Engineer: The surface this antibody Fv covers on human RNA-binding protein 26 (RBM26) is mostly loops, mixing charged and polar side chains with a phenylalanine.

The target is: TKLELRKVPPELNNISKLNEHFSRFGTLVNLQVAYNGDPEGALIQFATYEEAKKAISSTEAVLNNRFIKVYWHRE

The starting Fv is: VH: QVQLQESGAGLVKPSETLSLTCGVAGGSFSGYYWSWIRQPPGKGLEWIGEIYHSGSTNYNPSLKSRVTISVDTSKSQFSLKLSSVTAADTAVYYCARLGYSYFPSWGYFDYWGQGTLVTVSS VL: DIQMTQSPSILSASVGDRVTITCRASQSISSWLAWYQQKPGKAPTLVIYDASSLESGVPSRFSGTESGTEFTLTISSLQPDDFATYYCQQYDRYPLTFGQGTKLEIK

The two are predicted to dock like this:
Amino acid sequence: TKLELRKVPPELNNISKLNEHFSRFGTLVNLQVAYNGDPEGALIQFATYEEAKKAISSTEAVLNNRFIKVYWHRE
Amino acid sequence: QVQLQESGAGLVKPSETLSLTCGVAGGSFSGYYWSWIRQPPGKGLEWIGEIYHSGSTNYNPSLKSRVTISVDTSKSQFSLKLSSVTAADTAVYYCARLGYSYFPSWGYFDYWGQGTLVTVSS
Amino acid sequence: DIQMTQSPSILSASVGDRVTITCRASQSISSWLAWYQQKPGKAPTLVIYDASSLESGVPSRFSGTESGTEFTLTISSLQPDDFATYYCQQYDRYPLTFGQGTKLEIK
């Protein structure tokens, strides 16, 4: 249910911007910016797998930046 | 085969607006990013910006305040407007297609128009 | 912005020579680099994408390699058709940026 973002420009890597984009796909239960010490990294957790799957499968560019990378988070 | 063709006035007066259109033939317009790139005579290439078929744009920050890129999907066309031009904007202007991918976008240009010289002169 | 620095600016060579052109990125761009060939009066054409993948229809004498932030275009046996200006371009992040070009000319 967790997605990891990489290459998020630091000026866009904040709770408000990420919530604005990702809440379209479902309920967010966790959102961390600068994840794992990476100022361009973030963690997004949805309430359900189906919501996370909808988000990662979307062809819509994250924050209108097609270079932002979205991965399934691996513990 | 995808073909791109630039059109528009080749001479623009200083302080006026440069306006170009790119027509796309021979392939799908939807699902791709479309770009404008320029090359001053004898110099290198500068990315101006891009547009997706939905109308979403991204511009080079160096030009952002003066650039508008638009799309007309019903005509398979996209356009460039560059306002307040000076002699520094004299260049060959190319339109180009970015490679299509569902995995976070490929940013190389696989098809280019022939280019059109725009001269800024009184 | 990611600066792309090409070397050399001008390279003189003879038919049959092995030539190399380098491009250095100001920061890591992974493999997200393309090489273009441009002949006078013509639009650029894609030669290599993803640092090392050969575009369809491009002769096998062209190859690309990467090491860290340094990228190399190699032509193993130069042919008359290969005299042109070559540009690298990164697509790791906005804005898209090009190297300043390498003119490959006949000796």
């Amino acid at each position: 249910t967790k997605l990891e973002l990489r290459k998020v420009p630091p000026e866009l890597n904040n709770i408000s911007k990420l919530n604005e984009h990702f809440s379209r796909f479902g309920t967010l239960v966790n959102l961390q910016v600068a994840y794992n010490g990476d100022p361009e990294g973030a963690l997004i957790q949805f309430a359900t797998y189906e919501e996370a799957k909808k988000a990662i499968s979307s062809t819509e560019a994250v924050l209108n930046n097609r270079f932002i990378k979205v991965y399934w988070h691996r513990e | 085969q995808v073909q791109l063709q630039e059109s528009g006035a080749g001479l623009v007066k200083p302080s006026e607006t440069l306006s170009l259109t790119c027509g796309v033939a021979g392939g799908s317009f939807s699902g791709y990013y479309w770009s404008w790139i320029r090359q001053p005579p004898g110099k290198g290439l500068e990315w101006i910006g891009e547009i997706y078929h939905s109308g979403s744009t991204n511009y080079n920050p160096s030009l952002k305040s003066r650039v508008t890129i638009s799309v007309d999907t019903s005509k398979s066309q996209f356009s460039l407007k560059l306002s307040s031009v000076t002699a520094a904007d004299t260049a060959v202007y190319y339109c180009a297609r970015l490679g299509y991918s569902y995995f976070p976008s490929w940013g190389y240009f696989d098809y280019w128009g022939q280019g059109t010289l725009v001269t800024v002169s009184s | 912005d990611i600066q792309m620095t090409q070397s050399p600016s001008i390279l003189s060579a003879s038919v049959g020579d092995r030539v190399t052109i380098t491009c250095r990125a100001s920061q890591s761009i992974s493999s997200w680099l393309a090489w273009y060939q441009q002949k006078p009066g013509k639009a650029p054409t894609l030669v290599i994408y993803d640092a090392s993948s050969l575009e369809s229809g491009v002769p096998s004498r062209f190859s690309g390699t990467e090491s860290g932030t340094e990228f190399t275009l190699t032509i193993s046996s130069l042919q008359p058709d290969d005299f042109a200006t070559y540009y690298c371009q990164q697509y790791d992040r906005y804005p898209l940026t090009f190297g300043q070009g390498t003119k490959l000319e006949i000796k």

What holds them together?

Analyst: The structures are models, and every effect on binding is computed from them, not measured. Numbering is sequential along each chain, and residues without a chain label are the target's. Arg66 lies against heavy-chain Tyr33 and forms a salt bridge with heavy-chain Glu50. Phe67 meets light-chain Tyr94 and Leu96.

Engineer: Heavy-chain Ser54 has no stable contact, and light-chain Arg93 forms a salt bridge with Glu40. What would you expect from heavy-chain Ser54Arg with light-chain Arg93Ser?

Analyst: Probably weaker binding, so the start remains our reference, the best design so far. Losing the salt bridge may matter, but the pose is too uncertain to interpret.

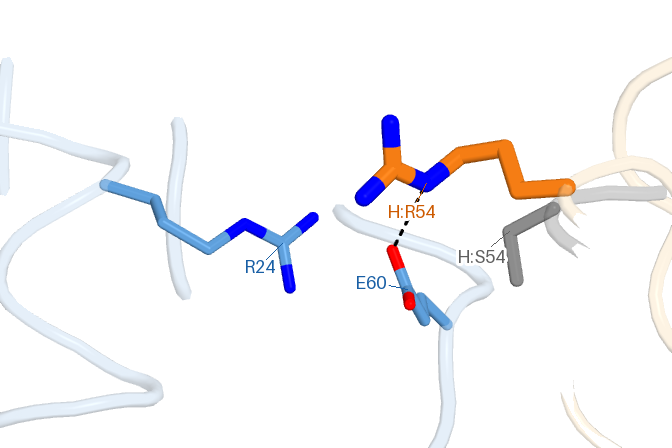
Heavy-chain Ser54Arg, with the old binder overlaid on the new pose, shows the old side chain in gray, the new in orange, and target Arg24 and Glu60 in blue. Only one of the repeated predictions is pictured each time, with dashes for its possible hydrogen bonds; the text follows the consensus of the predictions, so the two can differ.

Engineer: Heavy-chain Leu98 grazes Arg66, and heavy-chain Ser105 hydrogen-bonds to that arginine's backbone. Do Leu98Gly and Ser105Glu improve binding, or are they a liability?

Analyst: They improve predicted binding, and this becomes the reference. The glycine's backbone bonds to Arg66, and the glutamate forms a salt bridge with Lys69. Extra room and charge pairing could both contribute.

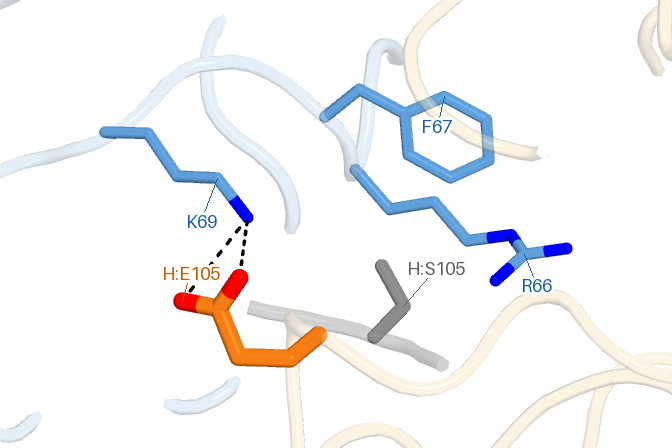
Heavy-chain Ser105Glu is shown with target Arg66, Phe67 and Lys69.

Engineer: Heavy-chain Tyr100 has no lasting contact, while heavy-chain Pro104 brushes Arg66 and Lys69. Is binding better after Tyr100Phe and Pro104Ser, or not?

Analyst: No, it's predicted to be worse. The serine hydrogen-bonds to Lys69, but heavy-chain Gly98 loses its bond to Arg66. Perhaps proline helps shape the loop.

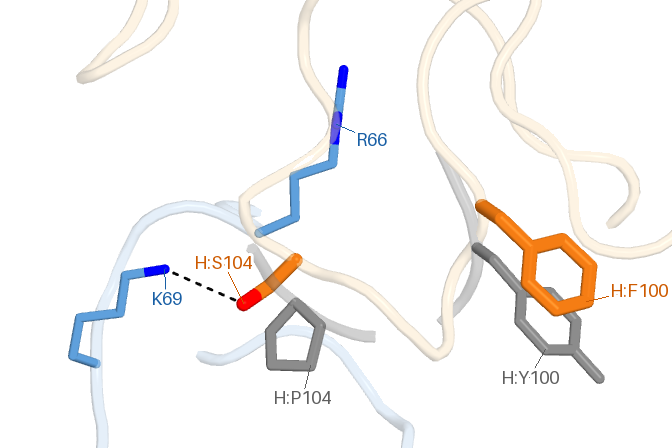
Heavy-chain Pro104Ser and Tyr100Phe are shown with target Arg66 and Lys69.

Engineer: Heavy-chain Gly98 and Trp106 bond to Arg66 through their backbones. What should heavy-chain Gly98Ser, Trp106Thr and Tyr100Phe do to binding?

Analyst: Probably nothing, so the reference stands. The serine bonds to Arg66 and heavy-chain Pro104 settles against it, while the threonine only skims it and the phenylalanine finds no partner. Gains and losses may cancel.

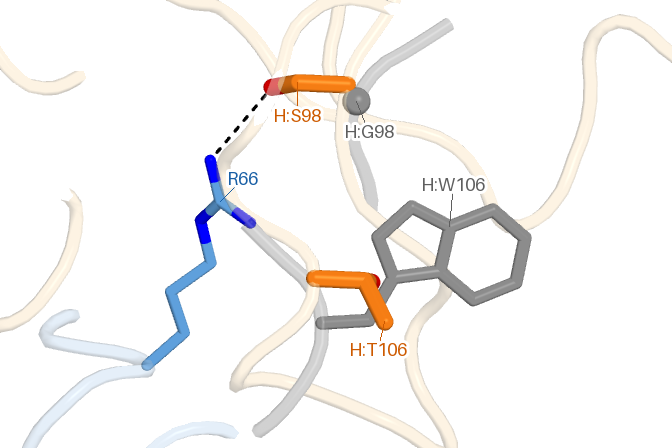
Heavy-chain Gly98Ser and Trp106Thr are shown with target Arg66.

Engineer: Heavy-chain Gly99 grazes Arg66, while heavy-chain Gly31 and Phe103 lack stable contacts. Do Gly31Arg, Gly99Pro and Phe103Tyr help or hurt?

Analyst: Neither; the prediction is neutral. The new arginine brushes Thr59, and heavy-chain Pro99 and Pro104 rest against Arg66. The latter proline gains a backbone bond to it, but heavy-chain Gly98 and Trp106 lose theirs, possibly an even trade.

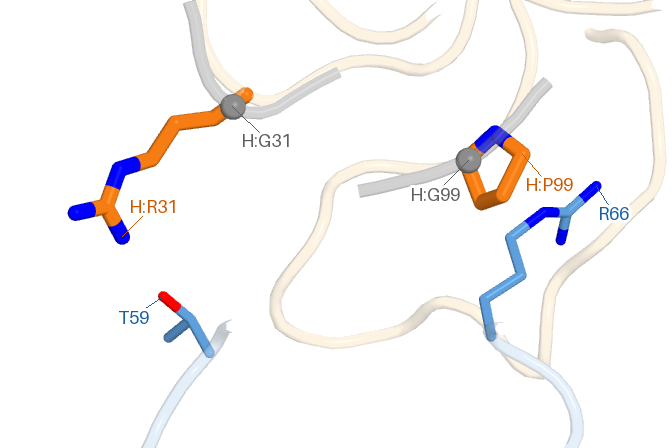
Heavy-chain Gly99Pro and Gly31Arg are shown with target Thr59 and Arg66.

Engineer: Take heavy-chain Gly31Asn, Phe103Tyr and Glu105Asp with light-chain Ser30Asp. Of the old residues, only the glutamate has a regular partner, Lys69. Is binding better?

Analyst: Better, yes, by prediction, and all four enter the reference. Heavy-chain Asp105 keeps the Lys69 salt bridge, and light-chain Asp30 adds one to Lys7, although light-chain Asp92 loses its backbone bond there. The other two replacements make no stable contact. The added charge pair is a plausible cause, but it isn't isolated.

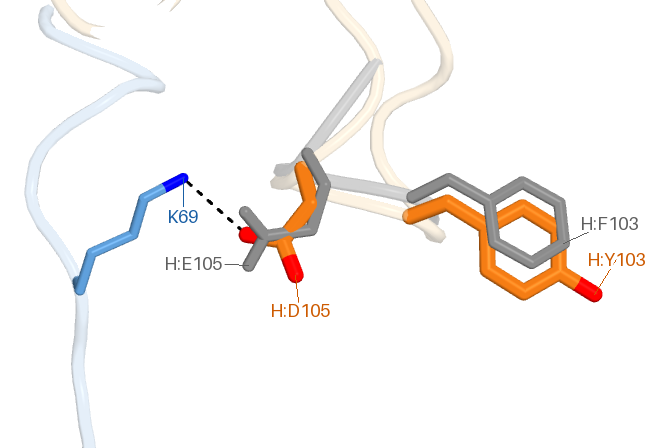
Heavy-chain Glu105Asp and Phe103Tyr are shown with target Lys69.

Engineer: Heavy-chain Gly98 still has its backbone bond to Arg66. What would you expect from Gly98Gln alone?

Analyst: Probably much weaker binding. The glutamine, heavy-chain Pro104 and light-chain Tyr94 all bond to Arg66, yet heavy-chain Tyr102 comes off Thr59. The larger side chain may rearrange the loop at a cost those bonds cannot repay.

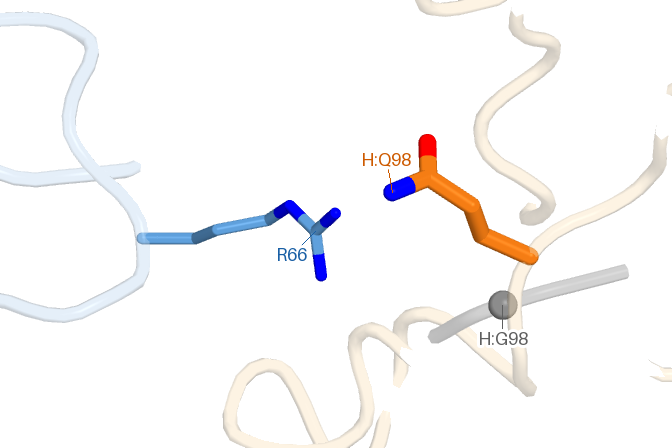
Heavy-chain Gly98Gln is shown with target Arg66.

Engineer: Heavy-chain Ser101 just reaches Thr59, and the backbone of heavy-chain Pro104 bonds to Lys69. Are Ser101Phe and Pro104Thr an improvement or a liability?

Analyst: A predicted liability. The phenylalanine covers Ser58 through Ala61, the threonine keeps the backbone bond, and heavy-chain Tyr52 bonds to Thr59. However, heavy-chain Tyr102 leaves Thr59 and heavy-chain Asp105 loses its salt bridge, which may outweigh those gains.

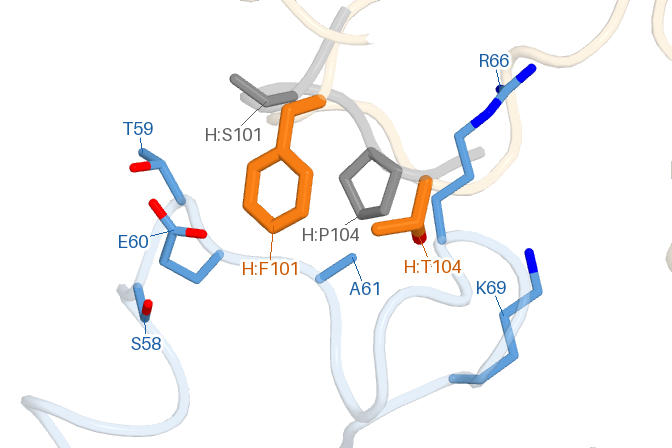
Heavy-chain Ser101Phe and Pro104Thr are shown with target Ser58 through Ala61, Arg66 and Lys69.

Engineer: Heavy-chain Trp106 has a backbone bond to Arg66, and light-chain Asp50 has no regular partner. Is binding better after heavy-chain Trp106Thr and light-chain Asp50Lys?

Analyst: Not better; it's computed as about unchanged, so neither is kept. The threonine only grazes Arg66, and the lysine makes no lasting contact. The lost bond may be cheap here, or offset by the lysine.

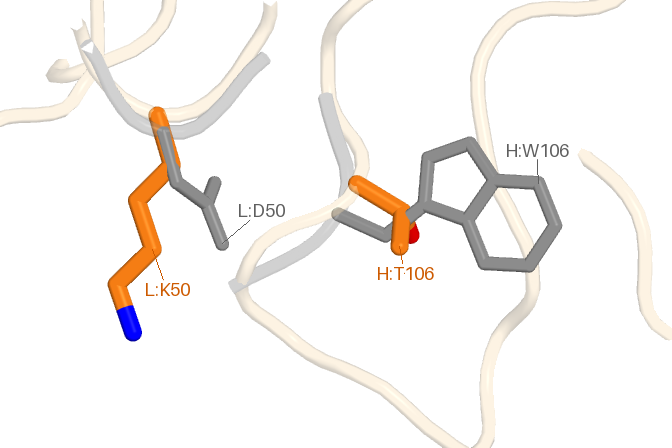
Heavy-chain Trp106Thr and light-chain Asp50Lys are shown, with no target residue close enough to draw.

Engineer: Now light-chain Asp50Lys comes with heavy-chain Tyr108Trp. Neither old residue holds the target. What effect would you expect, if any?

Analyst: Probably stronger binding, and both join the reference. Neither new residue holds the target either, so the contacts don't explain the gain.

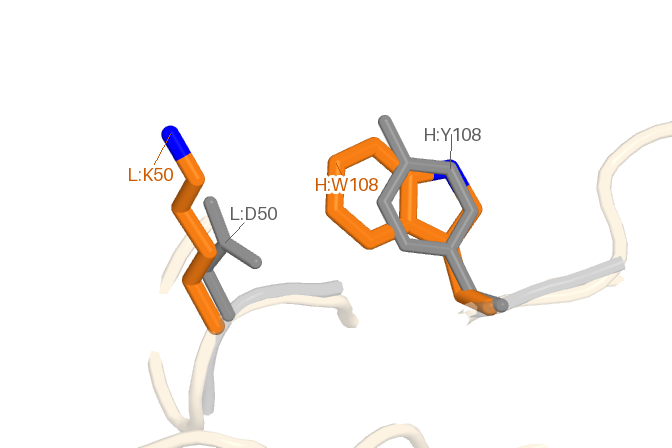
Heavy-chain Tyr108Trp and light-chain Asp50Lys are shown, with no target residue close enough to draw.

Engineer: Here heavy-chain Gly98 bonds to Arg66, and heavy-chain Tyr100 remains without a partner. Do Gly98Ser and Tyr100Phe improve binding or harm it?

Analyst: They're predicted to harm it greatly. The serine bonds to Arg66, heavy-chain Tyr103 bonds to the backbone of Val70, and heavy-chain Pro104 meets Lys69. But heavy-chain Tyr102 loses Thr59, and heavy-chain Asp105 loses its salt bridge. The loop seems to settle less favorably.

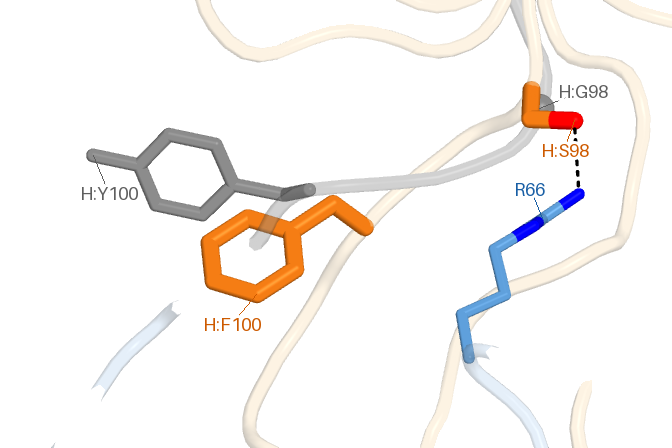
Heavy-chain Gly98Ser and Tyr100Phe are shown with target Arg66.

Engineer: Is binding better after heavy-chain Gly98Ser and Trp106Thr, replacing two residues whose backbones bond to Arg66?

Analyst: No, the model makes it worse. Both new residues bond to Arg66, and the loop gains contacts from Lys69 through Tyr71. Again the Thr59 packing and Lys69 salt bridge disappear, the likely cost. These replacements were tolerated with heavy-chain Tyr100Phe in an earlier reference, so context appears to matter.

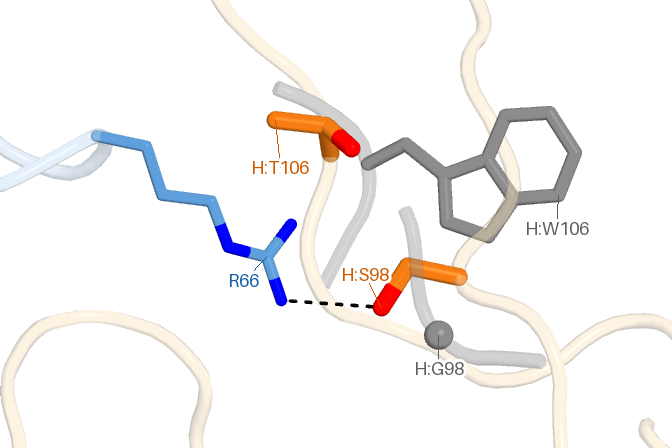
Heavy-chain Trp106Thr and Gly98Ser are shown with target Arg66.

Engineer: What should heavy-chain Trp106Thr do alone, given the tryptophan's backbone bond to Arg66?

Analyst: Probably weaken binding. Threonine keeps that bond and heavy-chain Asp105 presses against Lys69, but heavy-chain Gly98 loses its bond to Arg66. Tryptophan may support the loop in this reference, though two earlier combinations tolerated its loss.

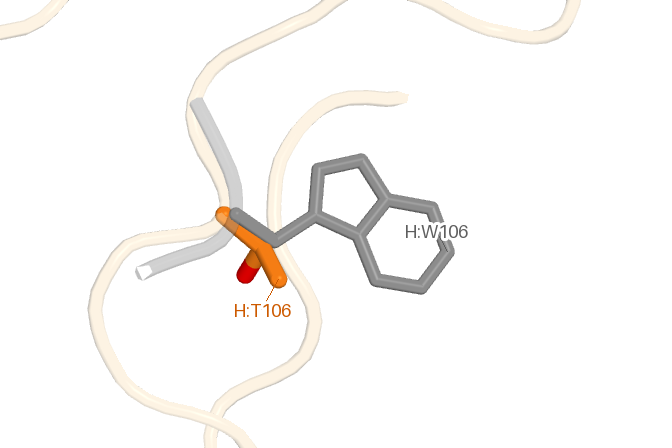
Heavy-chain Trp106Thr is shown, with no target residue close enough to draw.

Engineer: Heavy-chain Ser101 skims Thr59. Light-chain Arg93 pairs with Glu40 but sits near Lys7, another positive charge. Are heavy-chain Ser101Asn and light-chain Arg93Tyr a help or a liability?

Analyst: A large predicted liability. The asparagine hydrogen-bonds to Thr59, and the tyrosine lies against Lys7 and Glu40, bonding to the latter. A neutral hydrogen bond may be a poor substitute for the salt bridge. Both designs lacking this arginine fare worse, though each carries another replacement.

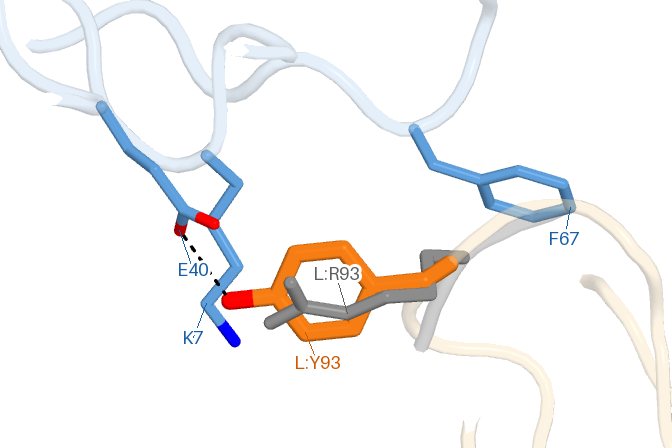
Light-chain Arg93Tyr is shown with target Lys7, Glu40 and Phe67.

Engineer: Which design is best overall?

Analyst: The one carrying heavy-chain Gly31Asn, Leu98Gly, Phe103Tyr, Ser105Asp and Tyr108Trp, with light-chain Ser30Asp and Asp50Lys. Its interface is confidently modelled, and its predicted binding is far better than the start's.

Its sequence is: VH: QVQLQESGAGLVKPSETLSLTCGVAGGSFSNYYWSWIRQPPGKGLEWIGEIYHSGSTNYNPSLKSRVTISVDTSKSQFSLKLSSVTAADTAVYYCARGGYSYYPDWGWFDYWGQGTLVTVSS VL: DIQMTQSPSILSASVGDRVTITCRASQSIDSWLAWYQQKPGKAPTLVIYKASSLESGVPSRFSGTESGTEFTLTISSLQPDDFATYYCQQYDRYPLTFGQGTKLEIK

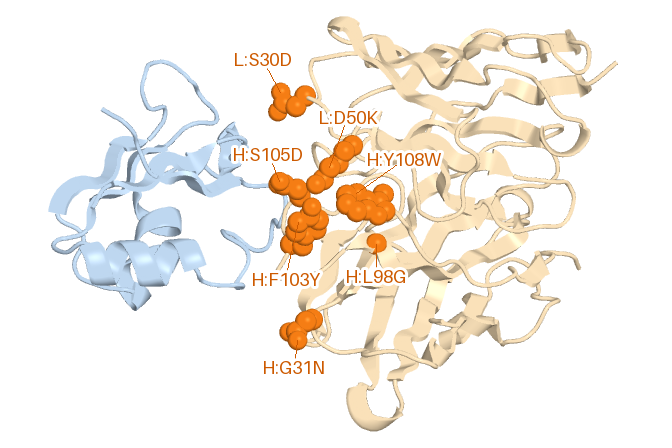
The final complex shows the target in pale blue and the binder in pale orange, with side chains that differ from the start as orange spheres.

Engineer: What does this target want from a binder?

Analyst: The predictions favor complementary charges: heavy-chain Glu50 for Arg66, an acid at heavy-chain position 105 for Lys69, light-chain Asp30 and Asp92 for Lys7, and light-chain Arg93 for Glu40. Aromatic and nonpolar side chains supply the packing, with light-chain Tyr91, Tyr94 and Leu96 around Phe67, light-chain Trp32 on Lys69, heavy-chain Tyr33 on Arg66, and heavy-chain Tyr102 on Thr59. Heavy-chain Thr57 and Asn58 hydrogen-bond to Asn64.

They also favor keeping heavy-chain Gly98 and Trp106, whose backbones hold Arg66. They argue against bulk at heavy-chain position 98, and against gaining new contacts at the expense of the Thr59 packing or the salt bridges to Lys69 and Glu40.